User: What chemical problem does this site pose for a binder?

Reply: The target, a MoaD/ThiS family protein from Halobacteria, exposes hydrophobic side chains on its strands and loops, with acidic and basic groups close by. A binder has to cover the greasy surface without stranding those polar neighbours. The structures and binding changes here all come from computer prediction, with nothing measured in a lab.

User: The target sequence is: MQVEVNCYGAVGEAVGGKSHEMTLEDGATVRTVVERLDERAPGLLDRLLHDDPKPLVVMRNVRHVSIQDGGGTRLEDGDTLALSDPPMPEG

The starting minibinder, our first reference, is: GEEYERVNFRERIELGKNFPSLDPIDPRSERTLRMPRIEFKRENGKLYFVLEMEQDVPKKDLEKIRFYRDSTLSVLRGMVEDYENQ

Predicted starting complex, target first:
Amino acid sequence: MQVEVNCYGAVGEAVGGKSHEMTLEDGATVRTVVERLDERAPGLLDRLLHDDPKPLVVMRNVRHVSIQDGGGTRLEDGDTLALSDPPMPEG
Amino acid sequence: GEEYERVNFRERIELGKNFPSLDPIDPRSERTLRMPRIEFKRENGKLYFVLEMEQDVPKKDLEKIRFYRDSTLSVLRGMVEDYENQ
């Protein structure tokens, strides 16, 4: 299956580009994608799994994965993932 | 956790004509019992992404709700900008 991965802001800078097209095996999850990106930007996986040092915001299509299965959220052919830093809280 | 606060907001983002066709809003709410709802609404010939909530929630959950709201809106605005530039 194929998915589009869009990495915004500093996440995009860390992984070496905003837009990535990935070919994945059936049954792949959000974690699968972040593991591949972690090779280019070490630390992304810890952010996904443990919010360490800060959360990684991930949306599958227009839905935040935190209301689904988090990193275990399954992907389908043609999905779009958006990866981003958290927005700054108002002080 | 015993204190509650009323959360009441409705945020909307106009979707451009190039924004991809999306699936209907999922009516299932098991994971969203105390989380904002997503709706797509057509008003005055324009399509909007709407994120809304009106519910009493424990104060301990306010940070999670605000994080979800703010991060969803932030990412969605970036997506709209991307498709506007295509």
């Amino acid at each position: 299956m194929q998915v589009e991965v869009n990495c915004y802001g500093a996440v995009g800078e860390a992984v070496g580009g905003k837009s990535h097209e990935m070919t994945l095996e059936d049954g792949a999850t959000v974690r699968t994608v972040v593991e591949r990106l972690d090779e280019r930007a070490p630390g992304l996986l810890d952010r996904l799994l443990h919010d360490d040092p800060k959360p990684l915001v991930v949306m599958r299509n227009v839905r935040h994965v935190s209301i689904q299965d988090g990193g275990g959220t399954r992907l389908e052919d043609g999905d779009t993932l958006a990866l981003s830093d958290p927005p700054m809280p108002e002080g | 956790g015993e204190e509650y606060e009323r959360v009441n907001f409705r945020e909307r983002i106009e979707l451009g004509k190039n924004f991809p066709s999306l699936d209907p809003i999922d009516p299932r709410s098991e994971r969203t019992l105390r989380m904002p709802r997503i709706e797509f609404k057509r008003e005055n010939g324009k399509l909007y992404f709407v994120l809304e909530m009106e519910q009493d929630v424990p104060k301990k959950d306010l940070e999670k709700i605000r994080f979800y709201r703010d991060s969803t809106l932030s990412v969605l605005r970036g997506m709209v900008e991307d498709y506007e530039n295509q």

The first trial makes two binder mutations, Leu22Thr and Val75Met. Loop residue Leu22 grazes the target's Val62, and Val75, in the helix, rests on its Met59. In which direction does the pair push binding?

Reply: Downward, by prediction. The complex has no reliable pose, so there are no new contacts to read, and this trial alone can't separate the two mutations.

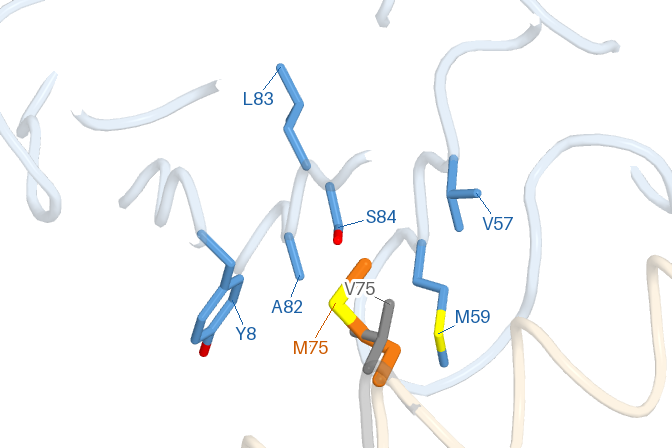
Val75Met, with the old side chain gray, the new one orange, and the target's Tyr8, Val57, Met59, Ala82, Leu83 and Ser84 blue. Dashes in these pictures mark polar contacts in a single prediction; the discussion ignores those that don't recur across predictions.

User: Loop residue Asp26 lies against the target's Arg63. Ser71, in the helix, touches its Val57 and Pro87 and hydrogen-bonds to His64. Is the Asp26Gln, Ser71Leu variant a weaker or stronger partner?

Reply: Much weaker, the prediction suggests, with no trustworthy pose. Leucine can't make serine's hydrogen bond and may be too bulky, though removing a negative charge beside the arginine could also matter.

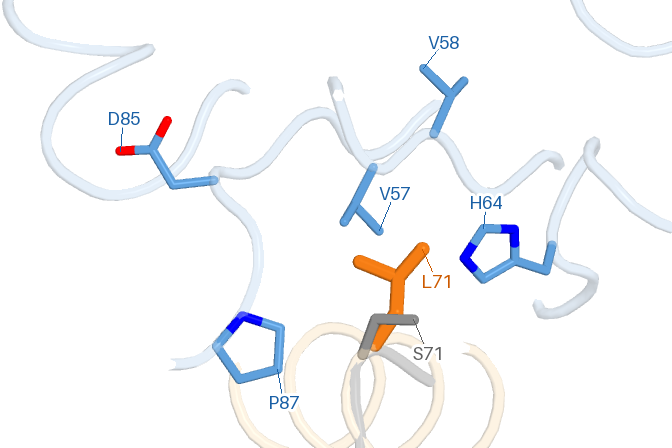
Ser71Leu, with the variant laid onto the earlier design's pose, near the target's Val57, Val58, His64, Asp85 and Pro87.

User: How would Val75Met alone, replacing the valine that rests on the target's Met59, change the interaction?

Reply: It is predicted to weaken it. The methionine reaches the target's Tyr8, Val57, Met59, Ala82, Leu83 and Ser84, while binder Phe67 loses its contact with the target's Val57. Touching more residues needn't mean fitting better: the longer chain may disturb how the helix sits.

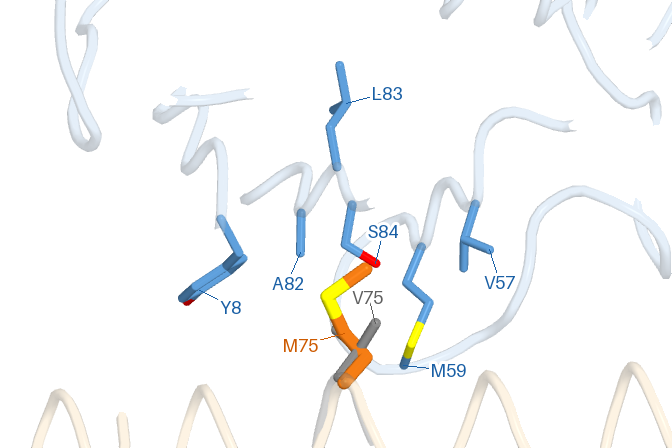
Val75Met among the target's Tyr8, Val57, Met59, Ala82, Leu83 and Ser84.

User: Helix residues Asp70 and Ser74 only brush the target's Pro87. In what direction, if any, would Asp70Ser with Ser74Ala move binding?

Reply: Downward in the prediction, leaving the pose uncertain. Such faint original contacts don't explain the loss.

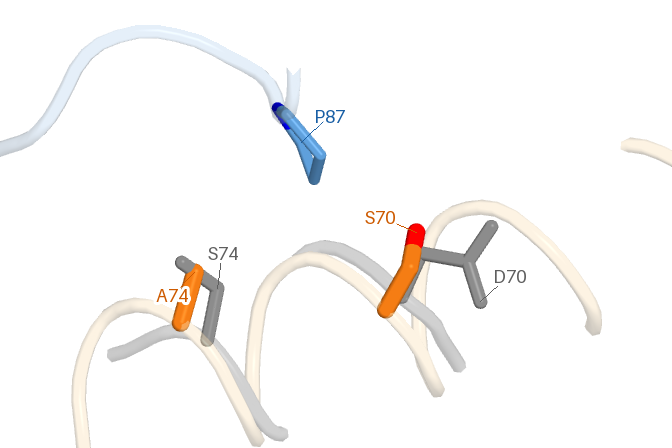
Asp70Ser and Ser74Ala beside the target's Pro87.

User: Gly78, in the helix, scarcely reaches the target's Tyr8. Predict the consequence of Gly78Gln for engagement.

Reply: Stronger engagement is expected, and this becomes the reference. The glutamine lies against the target's Tyr8 and hydrogen-bonds to its Ser84. Binder Met79 also gains contact with Tyr8, though Phe67 leaves the target's Val57. Glutamine probably fills a vacant space with a suitable polar tip, and it also favors a helix more than glycine does.

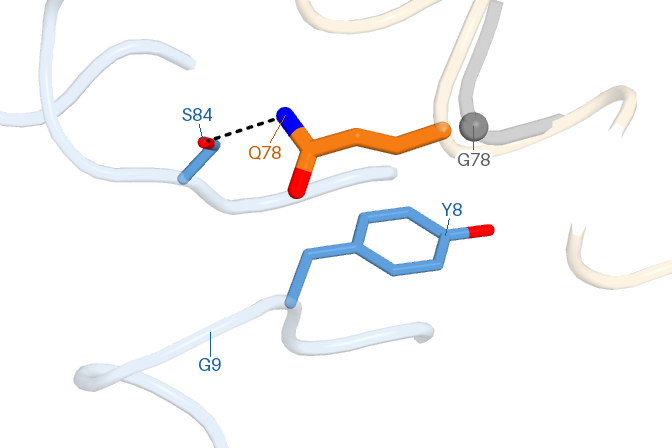
Gly78Gln with the target's Tyr8, Gly9 and Ser84.

User: In the helix, Phe67 covers the target's Pro55 and Pro86, and Met79 its Tyr8 and Ala82. Does Phe67Asn with Met79Phe bring about stronger binding than the reference's?

Reply: No, predicted binding falls sharply, and no dependable pose emerges. Asparagine gives up an aromatic face suited to proline rings, while phenylalanine is bulkier and stiffer than methionine. Either could be responsible.

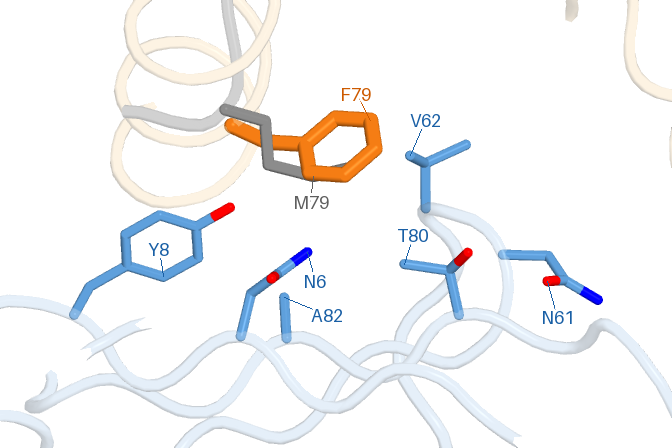
Met79Phe near the target's Asn6, Tyr8, Asn61, Val62, Thr80 and Ala82.

User: Helix residue Glu63 has no lasting contact with the target. In which direction does Glu63Lys push binding?

Reply: Predicted binding stays about where it is, and the reference stands. The lysine finds no steady partner either, which probably explains why reversing the charge matters so little.

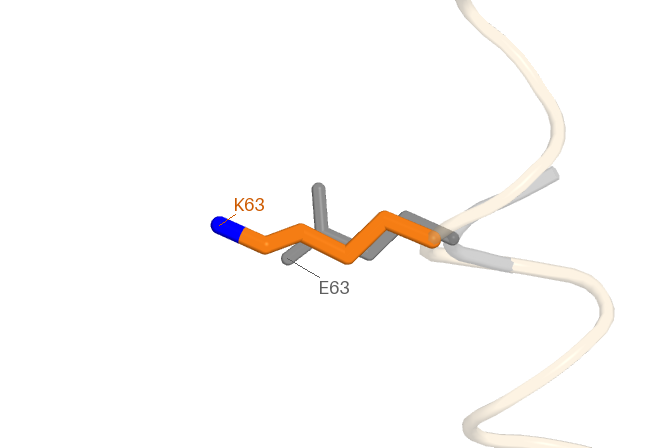
Glu63Lys, with no target residue close enough to draw.

User: Loop residue Ile25 leans on the target's Arg63, and Ser71 now touches its Val57. Is the Ile25Trp, Ser71Tyr variant a weaker or stronger partner?

Reply: Far weaker, it appears from the prediction, which can't place the binder with confidence. Both large replacements for Ser71 have fared badly, suggesting little room there, but each came with a second mutation.

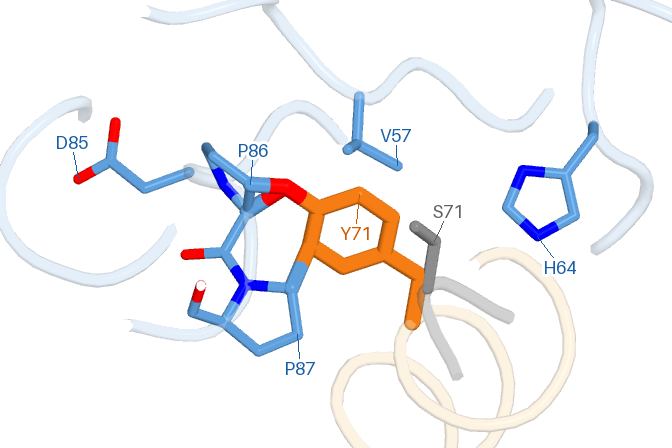
Ser71Tyr near the target's Val57, His64, Asp85, Pro86 and Pro87.

User: Met35, in a loop, contacts the target's Ile67, and Phe40, on the second strand, its Val62. How would Met35Gly with Phe40Trp change the interaction?

Reply: It is expected to weaken it. Tryptophan still meets the target's Val62, now joined by binder Leu76 and Met79, but glycine makes no steady contact. Losing methionine's cover over the target's Ile67 is a plausible cost, though the larger ring may contribute.

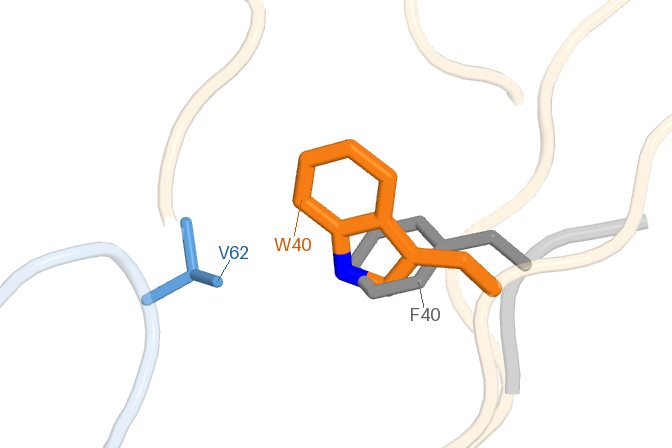
Phe40Trp beside the target's Val62.

User: Phe67 sits on the target's Pro55 and Pro86, and Asp70 skims its Pro87. In what direction, if any, would Phe67Lys with Asp70Gly move binding?

Reply: Steeply downward, as modelled, without a credible pose. Lysine puts a charge where a ring covered prolines, and glycine may loosen the helix. Their shares can't be told apart.

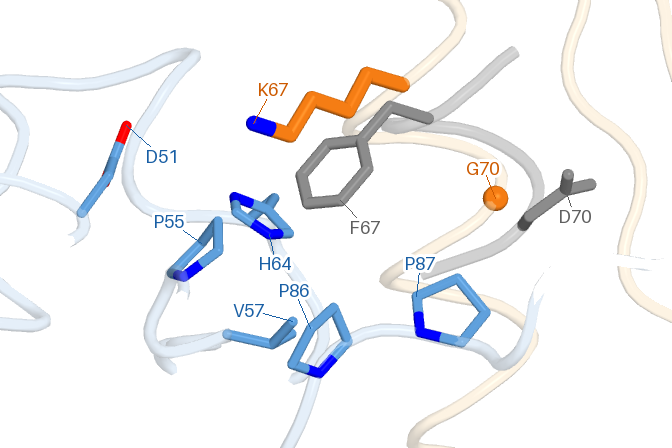
Phe67Lys and Asp70Gly near the target's Asp51, Pro55, Val57, His64, Pro86 and Pro87.

User: Met35 touches the target's Ile67, and Phe49, on the third strand, its Val62. Predict the consequence of Met35Leu with Phe49Pro.

Reply: Much weaker engagement is predicted, and the pose is unresolved. Proline lacks the backbone NH that strands use for pairing, so it may damage the fold as well as removing a ring. The milder leucine swap isn't tested separately.

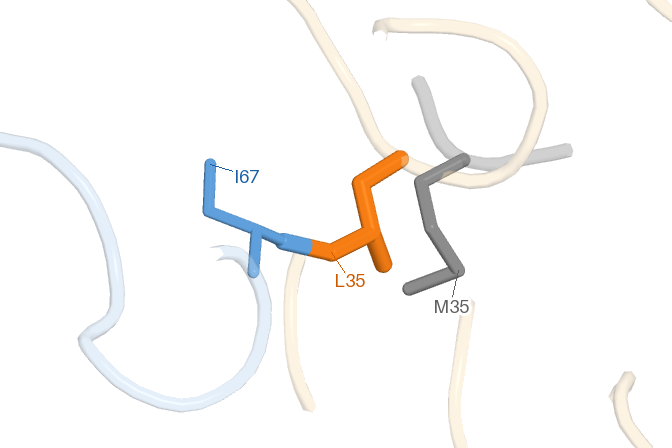
Met35Leu beside the target's Ile67.

User: Ile25 lies on the target's Arg63, and Phe40 on its Val62. Does Ile25Val with Phe40Ile give stronger binding than the reference's?

Reply: No, computed binding weakens. Val25 and Leu76 meet the target's Val62, but Ile40 has no steady contact, and Gln78 loses its hydrogen bond to the target's Ser84. Shrinking both side chains may let the binder shift.

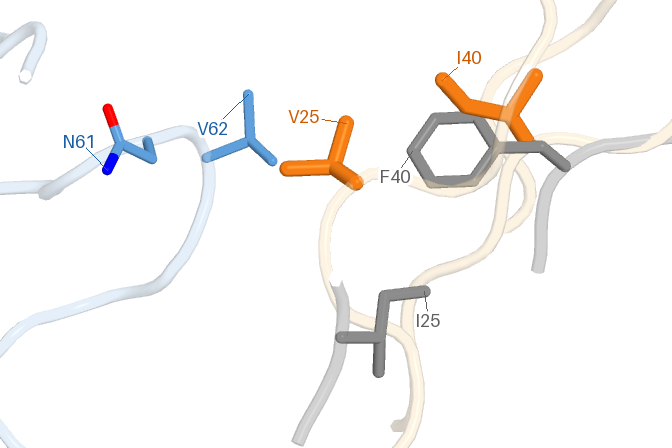
Ile25Val and Phe40Ile, with the old binder laid onto the new pose, near the target's Asn61 and Val62.

User: In which direction does Phe67His, changing only the ring that covers the target's Pro55 and Pro86, push binding?

Reply: Far downward, the prediction says, with no convincing pose. This isolates the position: even another aromatic ring can't stand in when it is smaller and more polar. As asparagine and lysine also accompanied large losses, the prolines seem to need a broad hydrophobic face.

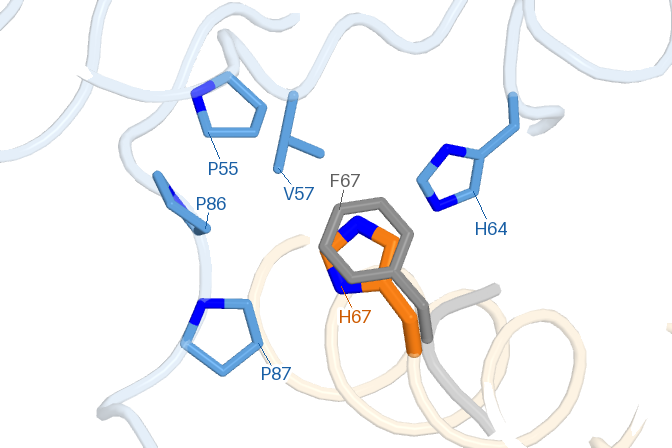
Phe67His near the target's Pro55, Val57, His64, Pro86 and Pro87.

User: Loop residue Ser29 makes glancing contact with the target's Ile67, as does helix residue Leu76 with its Val62. Is the Ser29Glu, Leu76Ile variant a weaker or stronger partner?

Reply: Stronger, by prediction, so both mutations join Gln78 in the reference. The glutamate lies against the target's Arg63 and forms a salt bridge with it, and the isoleucine nestles against its Met59 and Val62. Charge pairing, a snugger hydrophobic fit, or both could explain the gain.

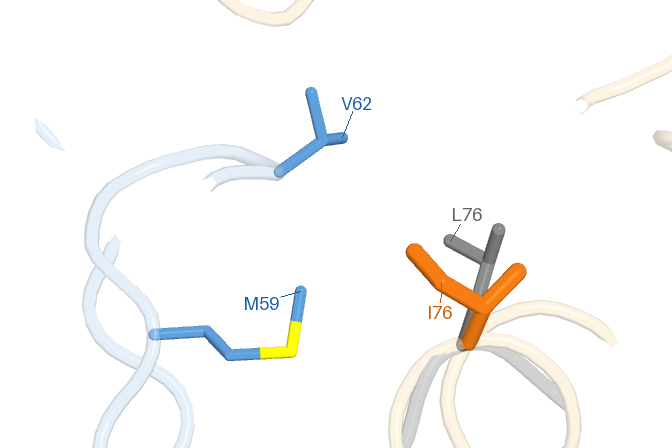
Leu76Ile with the target's Met59 and Val62.

User: Loop residue Asp23 hardly touches the target's Asn61, and Ile38, on the second strand, just reaches its Val62 and Arg63. How would Asp23Asn with Ile38Gln change the interaction?

Reply: It is predicted to strengthen it, and both carry forward into the reference. Asn23 makes a backbone hydrogen bond to the target's Asn61, and also bonds to its Asp79 and the backbone of Asp77 and Gly78. Gln38 bonds to the backbone of the target's Val62 and rests on Arg63. Binder Leu22 gains the target's Thr80, and Ile25 its Arg60 and Asn61, although Glu29 loses the bridge to Arg63. Amides can donate hydrogen bonds that the old side chains couldn't, and asparagine probably eases repulsion from the acidic loop, but neither earns the credit alone.

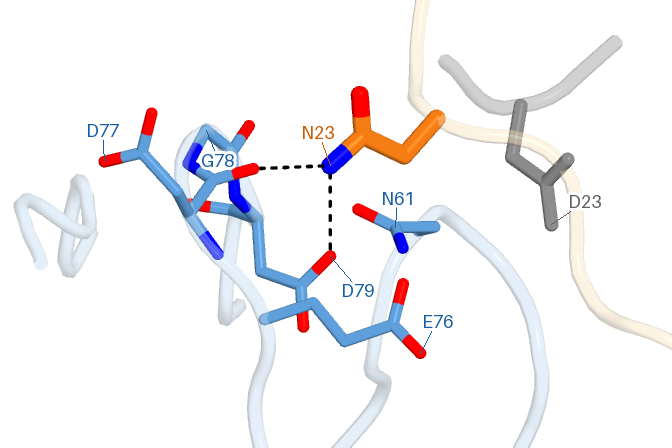
Asp23Asn with the target's Asn61, Glu76, Asp77, Gly78 and Asp79.

User: Loop residue Glu30 forms a salt bridge with the target's Arg63 and touches its Ile67. Tyr83, in the helix, hydrogen-bonds to its Asn6. In what direction, if any, would Glu30Gln with Tyr83Arg move binding?

Reply: Downward, as computed. Gln30 rests on the target's Arg63 without the charge pairing, and Arg83 bridges to its Glu4 instead of bonding to Asn6. Binder Thr72 gains a hydrogen bond to the target's His64, but Arg31 loses a backbone bond to its Ile67, and Ile25 leaves its Arg60. The new pairings apparently don't repay those losses.

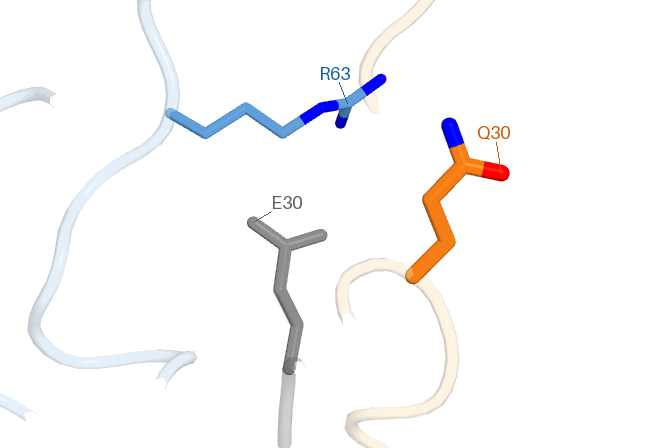
Glu30Gln, with the old binder laid onto the new pose, beside the target's Arg63.

User: Glu11, on the first strand, has no steady target contact. Predict the consequence of Glu11Pro.

Reply: Weaker engagement is expected. Proline makes no steady contact either, yet binder Leu22 leaves the target's Thr80, Ile25 leaves its Arg60 and Asn61, and binder Arg28 comes near the like-charged target Arg74. A distorted strand may be displacing the binding loop from a distance.

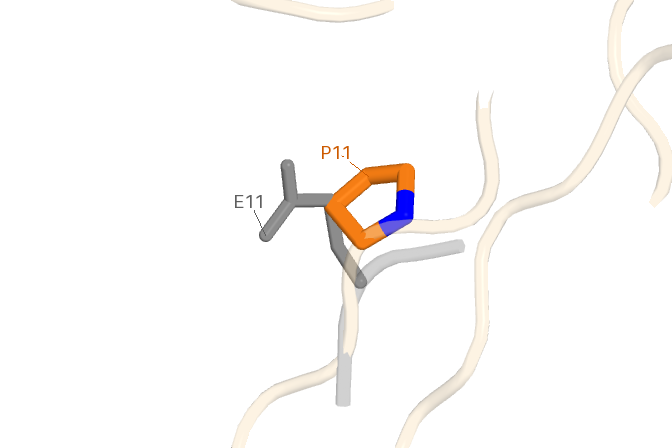
Glu11Pro, with no target residue near enough to be shown.

User: Gln38 bonds to the backbone of the target's Val62 and rests on its Arg63, while Met79 contacts its Tyr8, Val62 and Ala82. Does Gln38Glu with Met79Leu give stronger binding than the reference's?

Reply: No, predicted binding is far weaker. Glu38 forms a salt bridge with the target's Arg63 but loses the backbone bond, and Leu79 keeps only Tyr8. Binder Phe19 also leaves the target's Val62, and Ile25 its Arg60 and Asn61. Glutamine's donor group and methionine's reach may both matter.

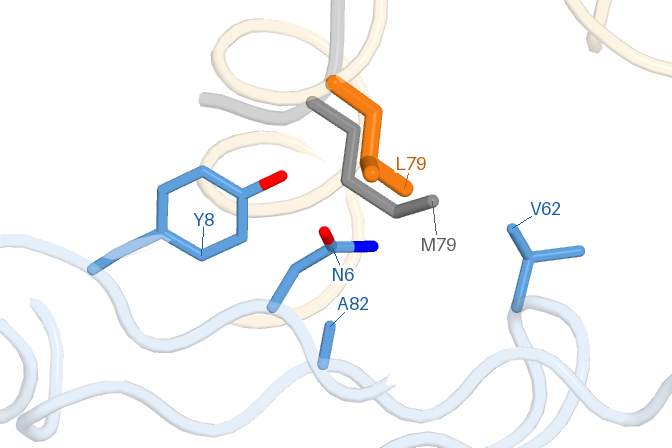
Met79Leu near the target's Asn6, Tyr8, Val62 and Ala82.

User: Which design comes out best overall?

Reply: The one carrying Asp23Asn, Ser29Glu, Ile38Gln, Leu76Ile and Gly78Gln. It is predicted to bind far better than the start, with a confidently modelled interface.

Its sequence is: GEEYERVNFRERIELGKNFPSLNPIDPREERTLRMPRQEFKRENGKLYFVLEMEQDVPKKDLEKIRFYRDSTLSVIRQMVEDYENQ

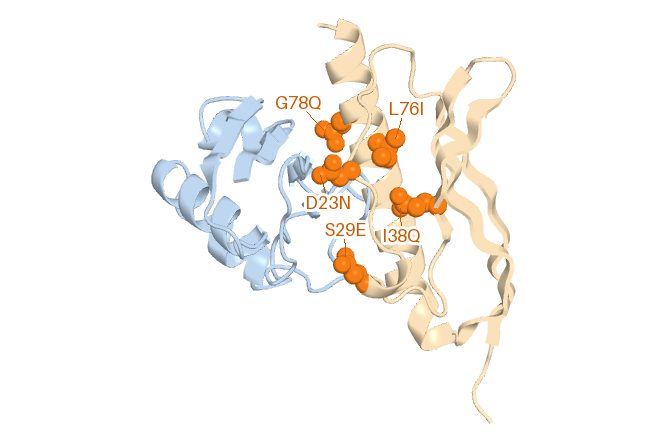
The whole final complex, with the target pale blue, the binder pale orange, and side chains that differ from the start as orange spheres.

User: So what does this target want from a binder?

Reply: The predictions favor a closely fitted hydrophobic core. Single mutations support Phe67 by the target's prolines and compact Val75 on its Met59. Paired mutations, less conclusively, support a small Ser71 by the target's Val57 and His64, Phe40 and Ile76 on its Val62, flexible Met79 across its Tyr8, Val62 and Ala82, and Met35 on its Ile67.

Around that core they favor polar groups with definite partners. Gln78, bonding to the target's Ser84, has the clearest evidence. Asn23 suits the target's acidic loop, and Gln38 the backbone of its Val62. Binder Glu29 and Glu30 end up paired with the target's Arg60 and Arg63, though Glu29 also sits near its Glu76. Binder Asp82 holds the target's Tyr8 and Lys18, a contact no trial tests.

They disfavor polar replacements at binder position 67, extra length at 75, probably bulk at 71, and proline in the strands, even away from the interface. They also caution against giving up established hydrogen bonds for a new salt bridge.